# A nanobody against an Accumulibacter universal stress protein

Target, universal stress protein from Accumulibacter sp.: MNPHWLLPVDGSLAALRAVDHALGEVLGATTAPAISLVNVQRPLPSDITRFVSGTVVHDYHHDTGETALADARARLEDAGVAYSEHVLVGEAAPTISNFARENGCTLIIMGSRGLGTVSGILLGSVTSRVVHLTDLPVVVVK

Starting nanobody, numbered sequentially along the chain: QVQLVESGGGLVQVGGSLRLSCVVSGSISNIEAMGWYRQAPGKRREMVADIFIGDITIYAGSVKGRFTISRDNAKKTSYLQMNNVKPEDTGVYYCRLLSDSTYWGQGTQVTVSS

Here is the predicted structure of the unmutated complex.
Amino acid sequence: MNPHWLLPVDGSLAALRAVDHALGEVLGATTAPAISLVNVQRPLPSDITRFVSGTVVHDYHHDTGETALADARARLEDAGVAYSEHVLVGEAAPTISNFARENGCTLIIMGSRGLGTVSGILLGSVTSRVVHLTDLPVVVVK
Amino acid sequence: QVQLVESGGGLVQVGGSLRLSCVVSGSISNIEAMGWYRQAPGKRREMVADIFIGDITIYAGSVKGRFTISRDNAKKTSYLQMNNVKPEDTGVYYCRLLSDSTYWGQGTQVTVSS
């Protein structure tokens, strides 16, 4: 089984800390994993897509997704770590889970930032749902 | 050639208001969407607001209820009305246009002072 890590990012600092954690693990690994860097864009509502061209819809999602990936991309490039990047469109948690399964990912590493009432740490809704939906190990980085 | 020119940036007090304008010049066949993005120092550029054909709007959660995007098709202009501004609204605001391609302006600085 060849290691293949999935790094979902939304452009948040929590997602970037997860990327930094993964980079630290890559440097310590005997076998360098394949890395997929993904951003999931929510689909534009149908009352917009009914009136704009498919090119505009594609360009909107691509541009917004590339913006969300930019800081994570820079981190992997600066570290000299090989990766593939993907802008996907859909509901975040099922899209992440399906991508991981369909592409043979072996691990998901994602950020979560949550404030509990007193001392607990809450998972974000996407992260919590990914953990529920996937059979893969999930590393949650605070 | 298509150019987007932002104006209206500057200093504004916390809780104050500011109106940004973006004028499109040059030959453009079909404007399907216009939008505003912003970038604070050391942070990624983020979406603020988009307005599409049919005047359907999308806002970032952090500005919803405080900012209003609008457009004037005759003047090829979009506007961003910024009300009740907060320190976190400080940044360079970029106009973006979607048509046959994506076009960006050079940006206008907004600084929210205490």
């Amino acid at each position: 089984m060849n290691p293949h890590w999935l790094l979902p990012v939304d452009g948040s600092l929590a997602a970037l800390r997860a990327v930094d954690h993964a980079l630290g693990e890559v440097l310590g690994a005997t076998t360098a994993p394949a890395i997929s860097l993904v951003n999931v864009q929510r689909p534009l509502p149908s009352d917009i897509t009914r009136f704009v061209s498919g090119t505009v819809v594609h360009d909107y999602h691509h541009d917004t997704g590339e913006t969300a990936l930019a800081d994570a991309r820079a981190r992997l490039e600066d570290a000299g770590v090989a990766y593939s990047e993907h802008v996907l469109v859909g509901e975040a948690a099922p899209t992440i889970s399906n991508f991981a399964r369909e592409n043979g990912c072996t691990l998901i590493i994602m950020g979560s930032r949550g404030l509990g009432t007193v001392s607990g740490i809450l998972l974000g809704s996407v992260t919590s749902r990914v953990v529920h939906l996937t059979d893969l190990p999930v590393v949650v980085v605070k | 050639q298509v150019q987007l020119v932002e104006s209206g940036g500057g200093l504004v007090q916390v809780g104050g208001s500011l109106r940004l304008s973006c004028v499109v010049s040059g030959s453009i066949s079909n404007i399907e969407a216009m939008g505003w993005y912003r970038q604070a120092p050391g942070k990624r550029r983020e979406m603020v607001a988009d307005i599409f054909i049919g005047d359907i709007t999308i806002y970032a959660g952090s500005v919803k209820g405080r900012f209003t995007i609008s457009r004037d098709n005759a003047k090829k202009t979009s506007y961003l009305q910024m009300n009740n501004v907060k320190p976190e609204d400080t940044g360079v605001y970029y106009c973006r246009l979607l048509s046959d391609s994506t076009y960006w302006g050079q940006g206008t600085q907004v600084t929210v002072s205490s």

All structures were computed, and each mutation's effect was inferred from the modelled interface rather than measured.

## The CDR loops and the target's central helix

With Glu32Ser/Asp50Tyr, in round 1, the complex was predicted to be far less stable, so the starting design remained the incumbent. The binder's Glu32 had hydrogen-bonded to the side chain and backbone of target Ser53, and its Asp50 to target Tyr60. The variant had no reliable pose. Serine may have been too short or tyrosine too bulky.

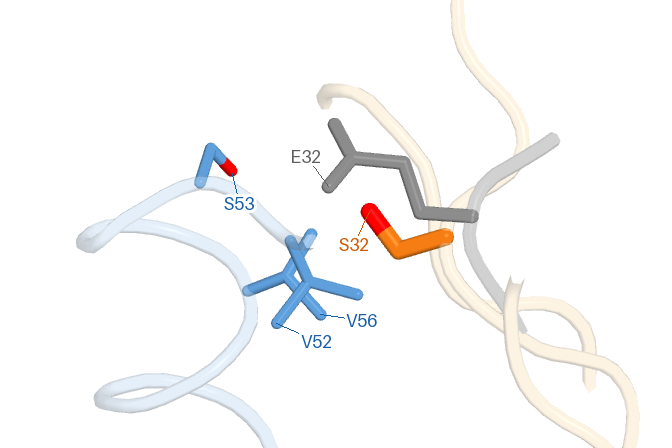
Glu32Ser laid onto the earlier pose near target Val52, Ser53 and Val56, with the old side chain gray, the new one orange and target residues blue. Throughout, dashed lines are the polar contacts of just the one model drawn; the text follows the consensus of the predictions, so the two can differ.

Relative to the incumbent, Ile28Val/Ala33Ser in round 2 made the predicted interaction much weaker. Neither original CDR1 residue had steadily touched the target, so contacts did not explain why the variant could not be placed with confidence.

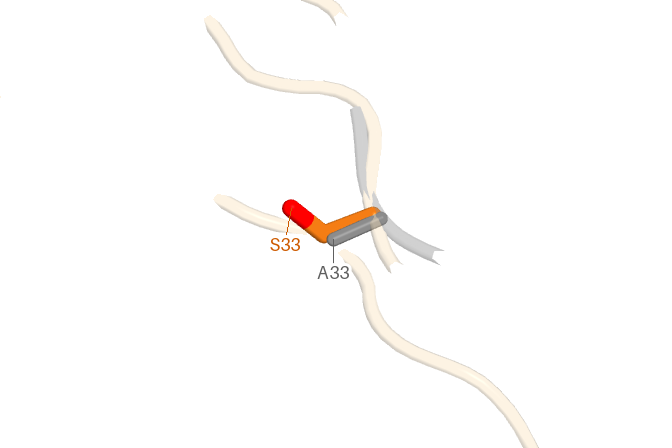
Ala33Ser laid onto the earlier pose, with no target residue close enough to draw.

In round 3, Ser101Gly/Thr102Lys won on predicted affinity and became the incumbent. Binder position 101 made no lasting contact before or after. Thr102 had only grazed target Asp59, whereas the long, positive Lys102 lay against target Asp63 and formed a salt bridge. That pairing plausibly outweighed the loss of two contacts, binder Arg44 with target Gly11 and the Asp50 hydrogen bond, although the glycine may also have contributed.

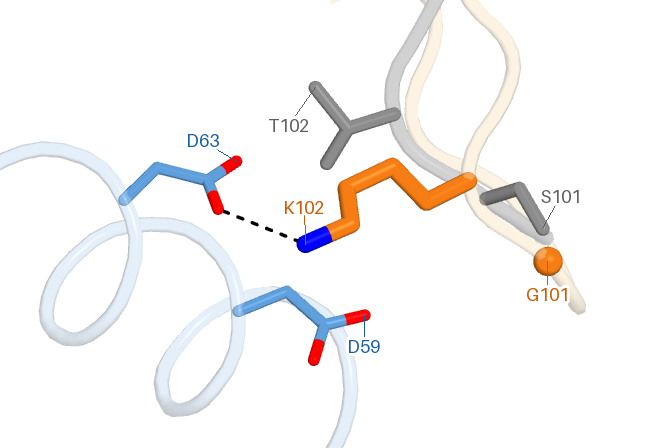
Thr102Lys and Ser101Gly, with target Asp59 and Asp63.

In round 4, Ala33Val was predicted to strengthen binding and was carried forward. The alanine had made no steady contact, and the valine merely brushed target Val56. Elsewhere, binder Asp50 regained its hydrogen bond and Ile53 reached target Val52, while Leu98 left target Val56. The branched side chain may have helped indirectly, by settling neighboring loops.

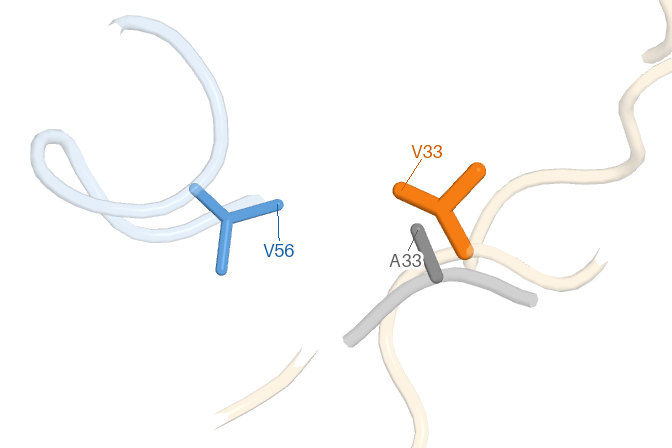
Ala33Val beside target Val56.

## Around the target's hydrophobic patch

The modelled effect of Phe52Trp in round 5 was a sharp reduction in binding. The binder's Phe52 had nestled among target Leu44, Ile48, Val52 and Tyr60. Tryptophan kept all four and added target Val56, which binder Leu98 also regained, but binder Ile53 lost target Phe51 and Val52. The larger ring apparently made room at its neighbor's expense.

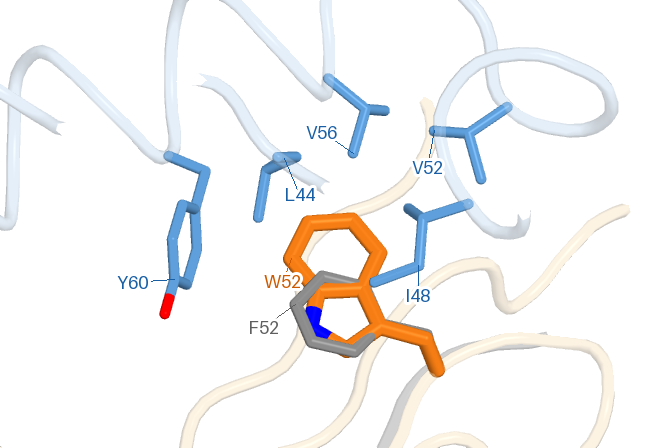
Phe52Trp among target Leu44, Ile48, Val52, Val56 and Tyr60.

Round 6, Glu32Asp/Asp50Glu, brought a large loss of predicted affinity. No dependable pose remained to show the binder's hydrogen bonds to target Ser53 and Tyr60. Both charges were preserved, but one side chain was shortened and the other lengthened, suggesting that reach mattered at one or both sites.

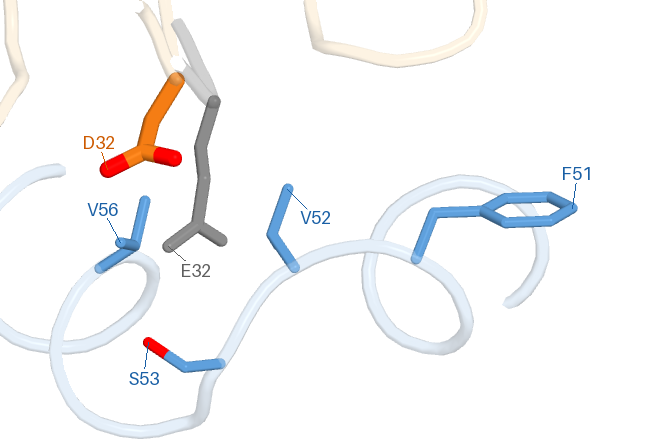
Glu32Asp with target Phe51, Val52, Ser53 and Val56.

Given Glu32Pro/Val33Glu in round 7, the complex was expected to be less stable. Proline, whose side chain cannot hydrogen-bond, kept only the contact with target Val52, and Glu33 found no steady partner. Binder Leu98 gained target Asp59, but Asp50 lost its hydrogen bond and Ile53 lost target Val52. Moving the carboxylate one position along did not appear to replace Glu32.

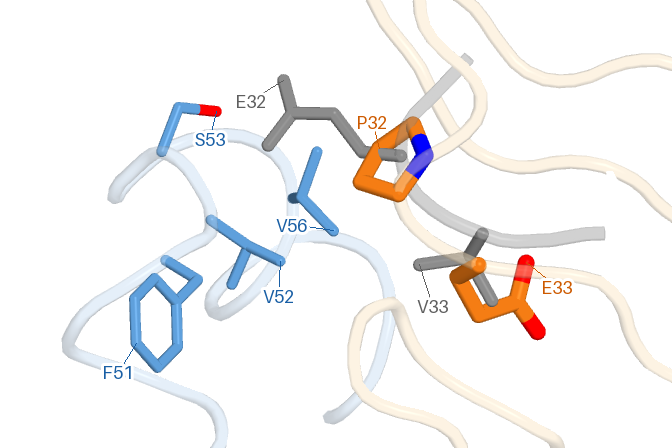
Glu32Pro and Val33Glu with target Phe51, Val52, Ser53 and Val56.

Ile56Val, in round 8, left the predicted interaction about as strong as the incumbent's and was not retained. Both binder side chains rested on target Asp47 and Ile48, so isoleucine's extra carbon seemed dispensable.

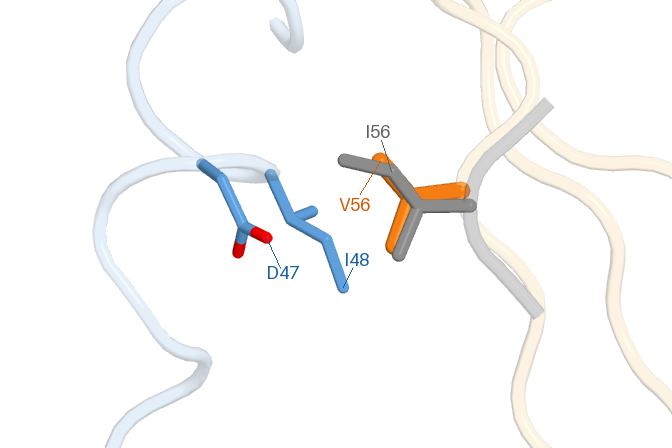
Ile56Val against target Asp47 and Ile48.

Against the incumbent, Phe52Tyr lost heavily on predicted affinity in round 9 and yielded no trustworthy pose. The sole addition was a hydroxyl on the binder ring that met target Leu44, Ile48, Val52 and Tyr60. As with tryptophan, the site may have lacked room, and burying a polar group without a partner would add a further cost.

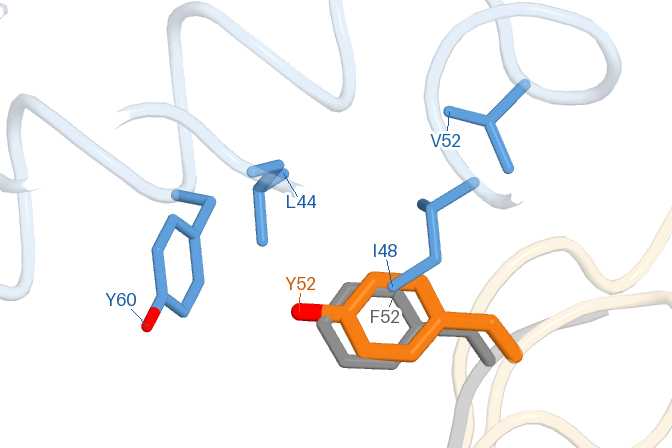
Phe52Tyr with target Leu44, Ile48, Val52 and Tyr60.

## CDR3 and the rim of the patch

In round 10, Arg96Tyr was predicted to weaken binding. The binder's Arg96 had formed a salt bridge with target Asp63, whereas the neutral tyrosine only skimmed target Tyr60. Binder Leu98 recovered target Val56, which apparently did not repay the lost charge pair.

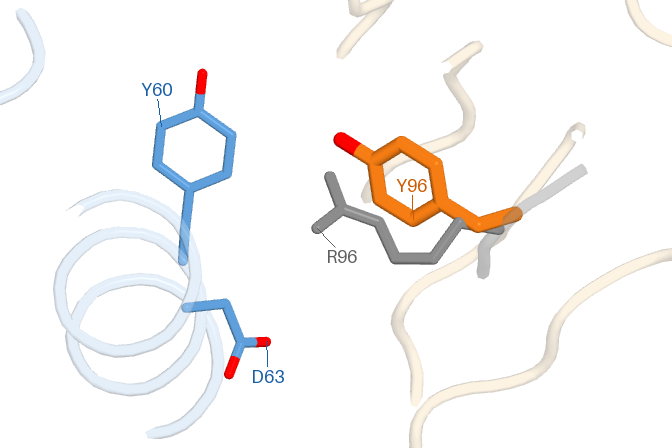
Arg96Tyr near target Tyr60 and Asp63.

What Arg96Met/Leu98Ile did in round 11 was greatly reduce predicted binding, leaving the pose uncertain. Methionine could not form the salt bridge to target Asp63, and isoleucine moved the branch point of a side chain that had leaned on target Tyr60. Either change could have contributed.

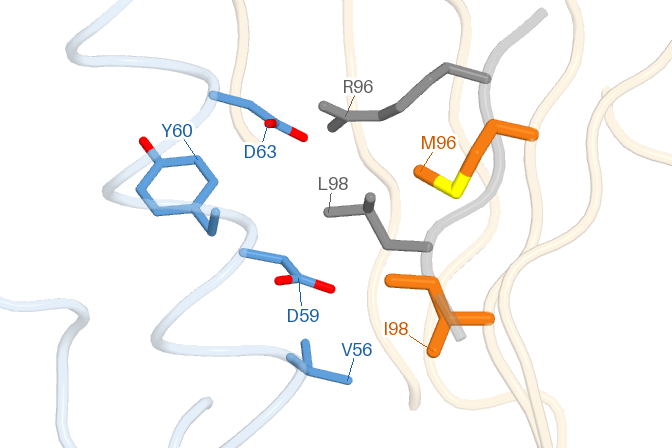
Arg96Met and Leu98Ile with target Val56, Asp59, Tyr60 and Asp63.

Round 12, Ile56Ser/Ser99Thr, gave a gain in predicted affinity and a new incumbent. The binder's Ser56 kept target Ile48 but no longer touched Asp47, while Thr99, like the serine before it, just brushed target Val56. Binder Leu98 now also lay against target Val56 and Asp59. Removing a hydrophobic group from beside an aspartate may have helped, as may the broader Leu98 packing, but neither mutation was tested alone.

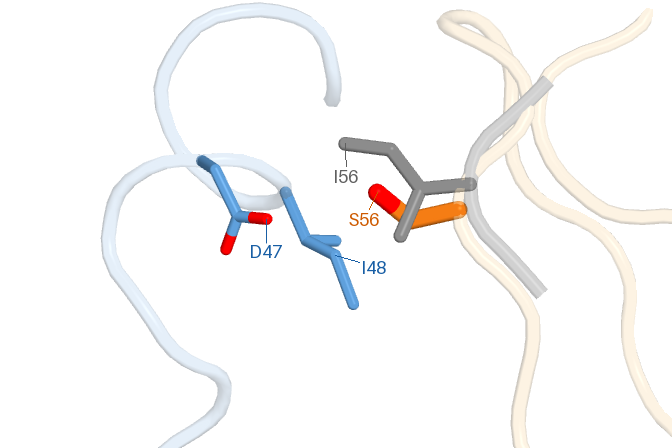
Ile56Ser beside target Asp47 and Ile48.

## Contacts along the target's Phe51 to Asp63 stretch

With Phe52Tyr/Gly54Asp in round 13, the complex was predicted to be far less stable, and no credible pose emerged. The binder's Gly54 had lightly touched target Phe51. Because Phe52Tyr alone had already disrupted the modelled complex, the aspartate's own effect remained unknown, beyond its failure to rescue the tyrosine.

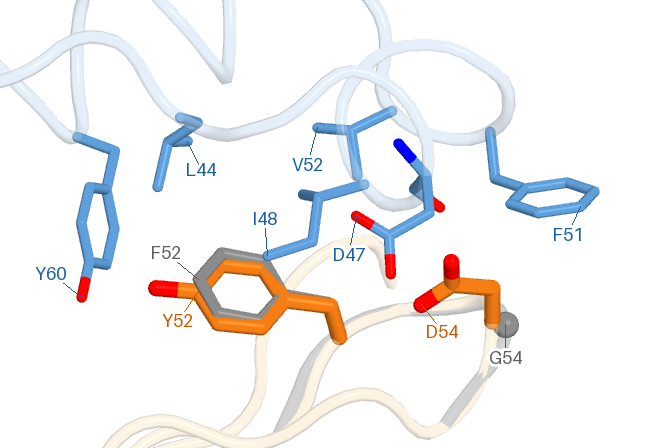
Phe52Tyr and Gly54Asp laid onto the earlier pose, with target Leu44, Asp47, Ile48, Phe51, Val52 and Tyr60.

Relative to the incumbent, Leu98Tyr in round 14 made the predicted interaction neither clearly stronger nor weaker, and leucine stayed. Tyrosine preserved the packing on target Val56, Asp59 and Tyr60 and added a hydrogen bond to Asp63. Binder Val33, however, lost a contact it had by then formed with target Tyr60, perhaps cancelling the benefit.

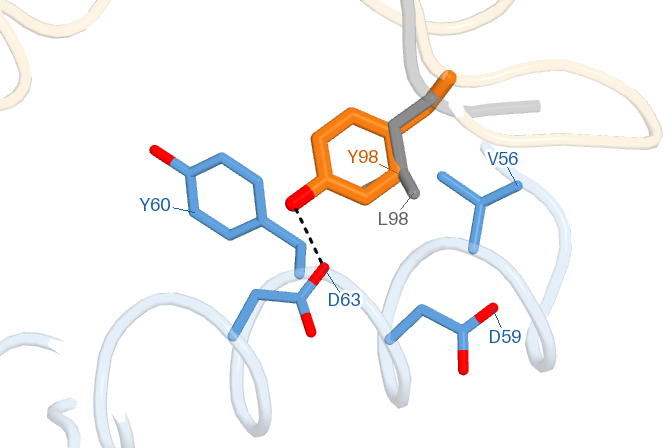
Leu98Tyr with target Val56, Asp59, Tyr60 and Asp63.

In round 15, Glu32Asn lost by a wide margin on predicted affinity. The shorter, neutral asparagine touched target Val52 and Val56 but made neither hydrogen bond to Ser53. Binder Phe52 and Ile53 also lost target Val52, and Leu98 lost target Val56. This single mutation suggested that glutamate's reach and charge helped hold the surrounding packing together.

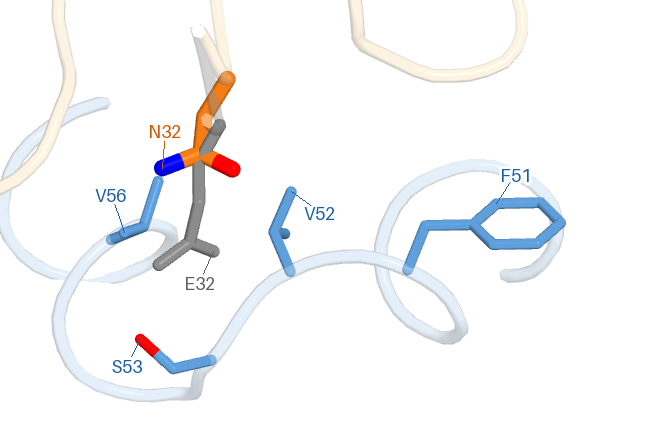
Glu32Asn with target Phe51, Val52, Ser53 and Val56.

## The interface as a whole

The best design came from round 12 and carried Ala33Val/Ile56Ser/Ser99Thr/Ser101Gly/Thr102Lys. It was predicted to bind far better than the start, with moderate confidence in its interface.

Final nanobody: QVQLVESGGGLVQVGGSLRLSCVVSGSISNIEVMGWYRQAPGKRREMVADIFIGDSTIYAGSVKGRFTISRDNAKKTSYLQMNNVKPEDTGVYYCRLLTDGKYWGQGTQVTVSS

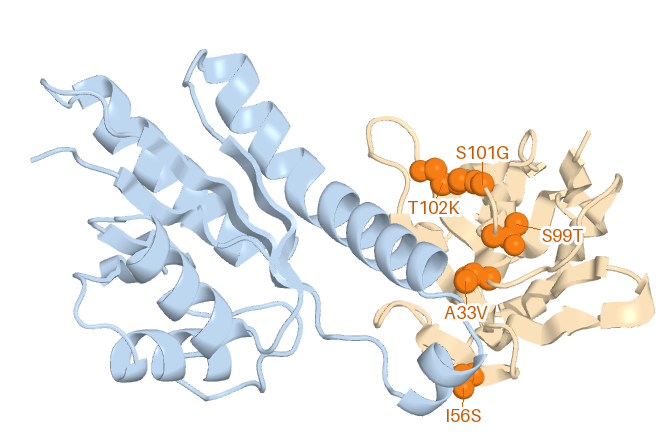
The final complex, with the target pale blue, the binder pale orange and side chains that differ from the start as orange spheres.

The predictions favored a close-fitting hydrophobic center: binder Phe52 against target Leu44, Ile48, Val52 and Tyr60, flanked by Ile53 and Ile58. Valine suited binder position 33, leucine or tyrosine suited 98, and 56 did not need a large side chain.

Around that center, they favored binder Glu32 reaching target Ser53 and positive side chains at 96 and 102 facing target Asp63. Binder Asp50 hydrogen-bonded to target Tyr60, and framework Arg44 paired with target Asp71, though neither was mutated alone. The changes they argued against were enlarging Phe52 or giving it a hydroxyl, replacing Glu32, and removing the charge of Arg96.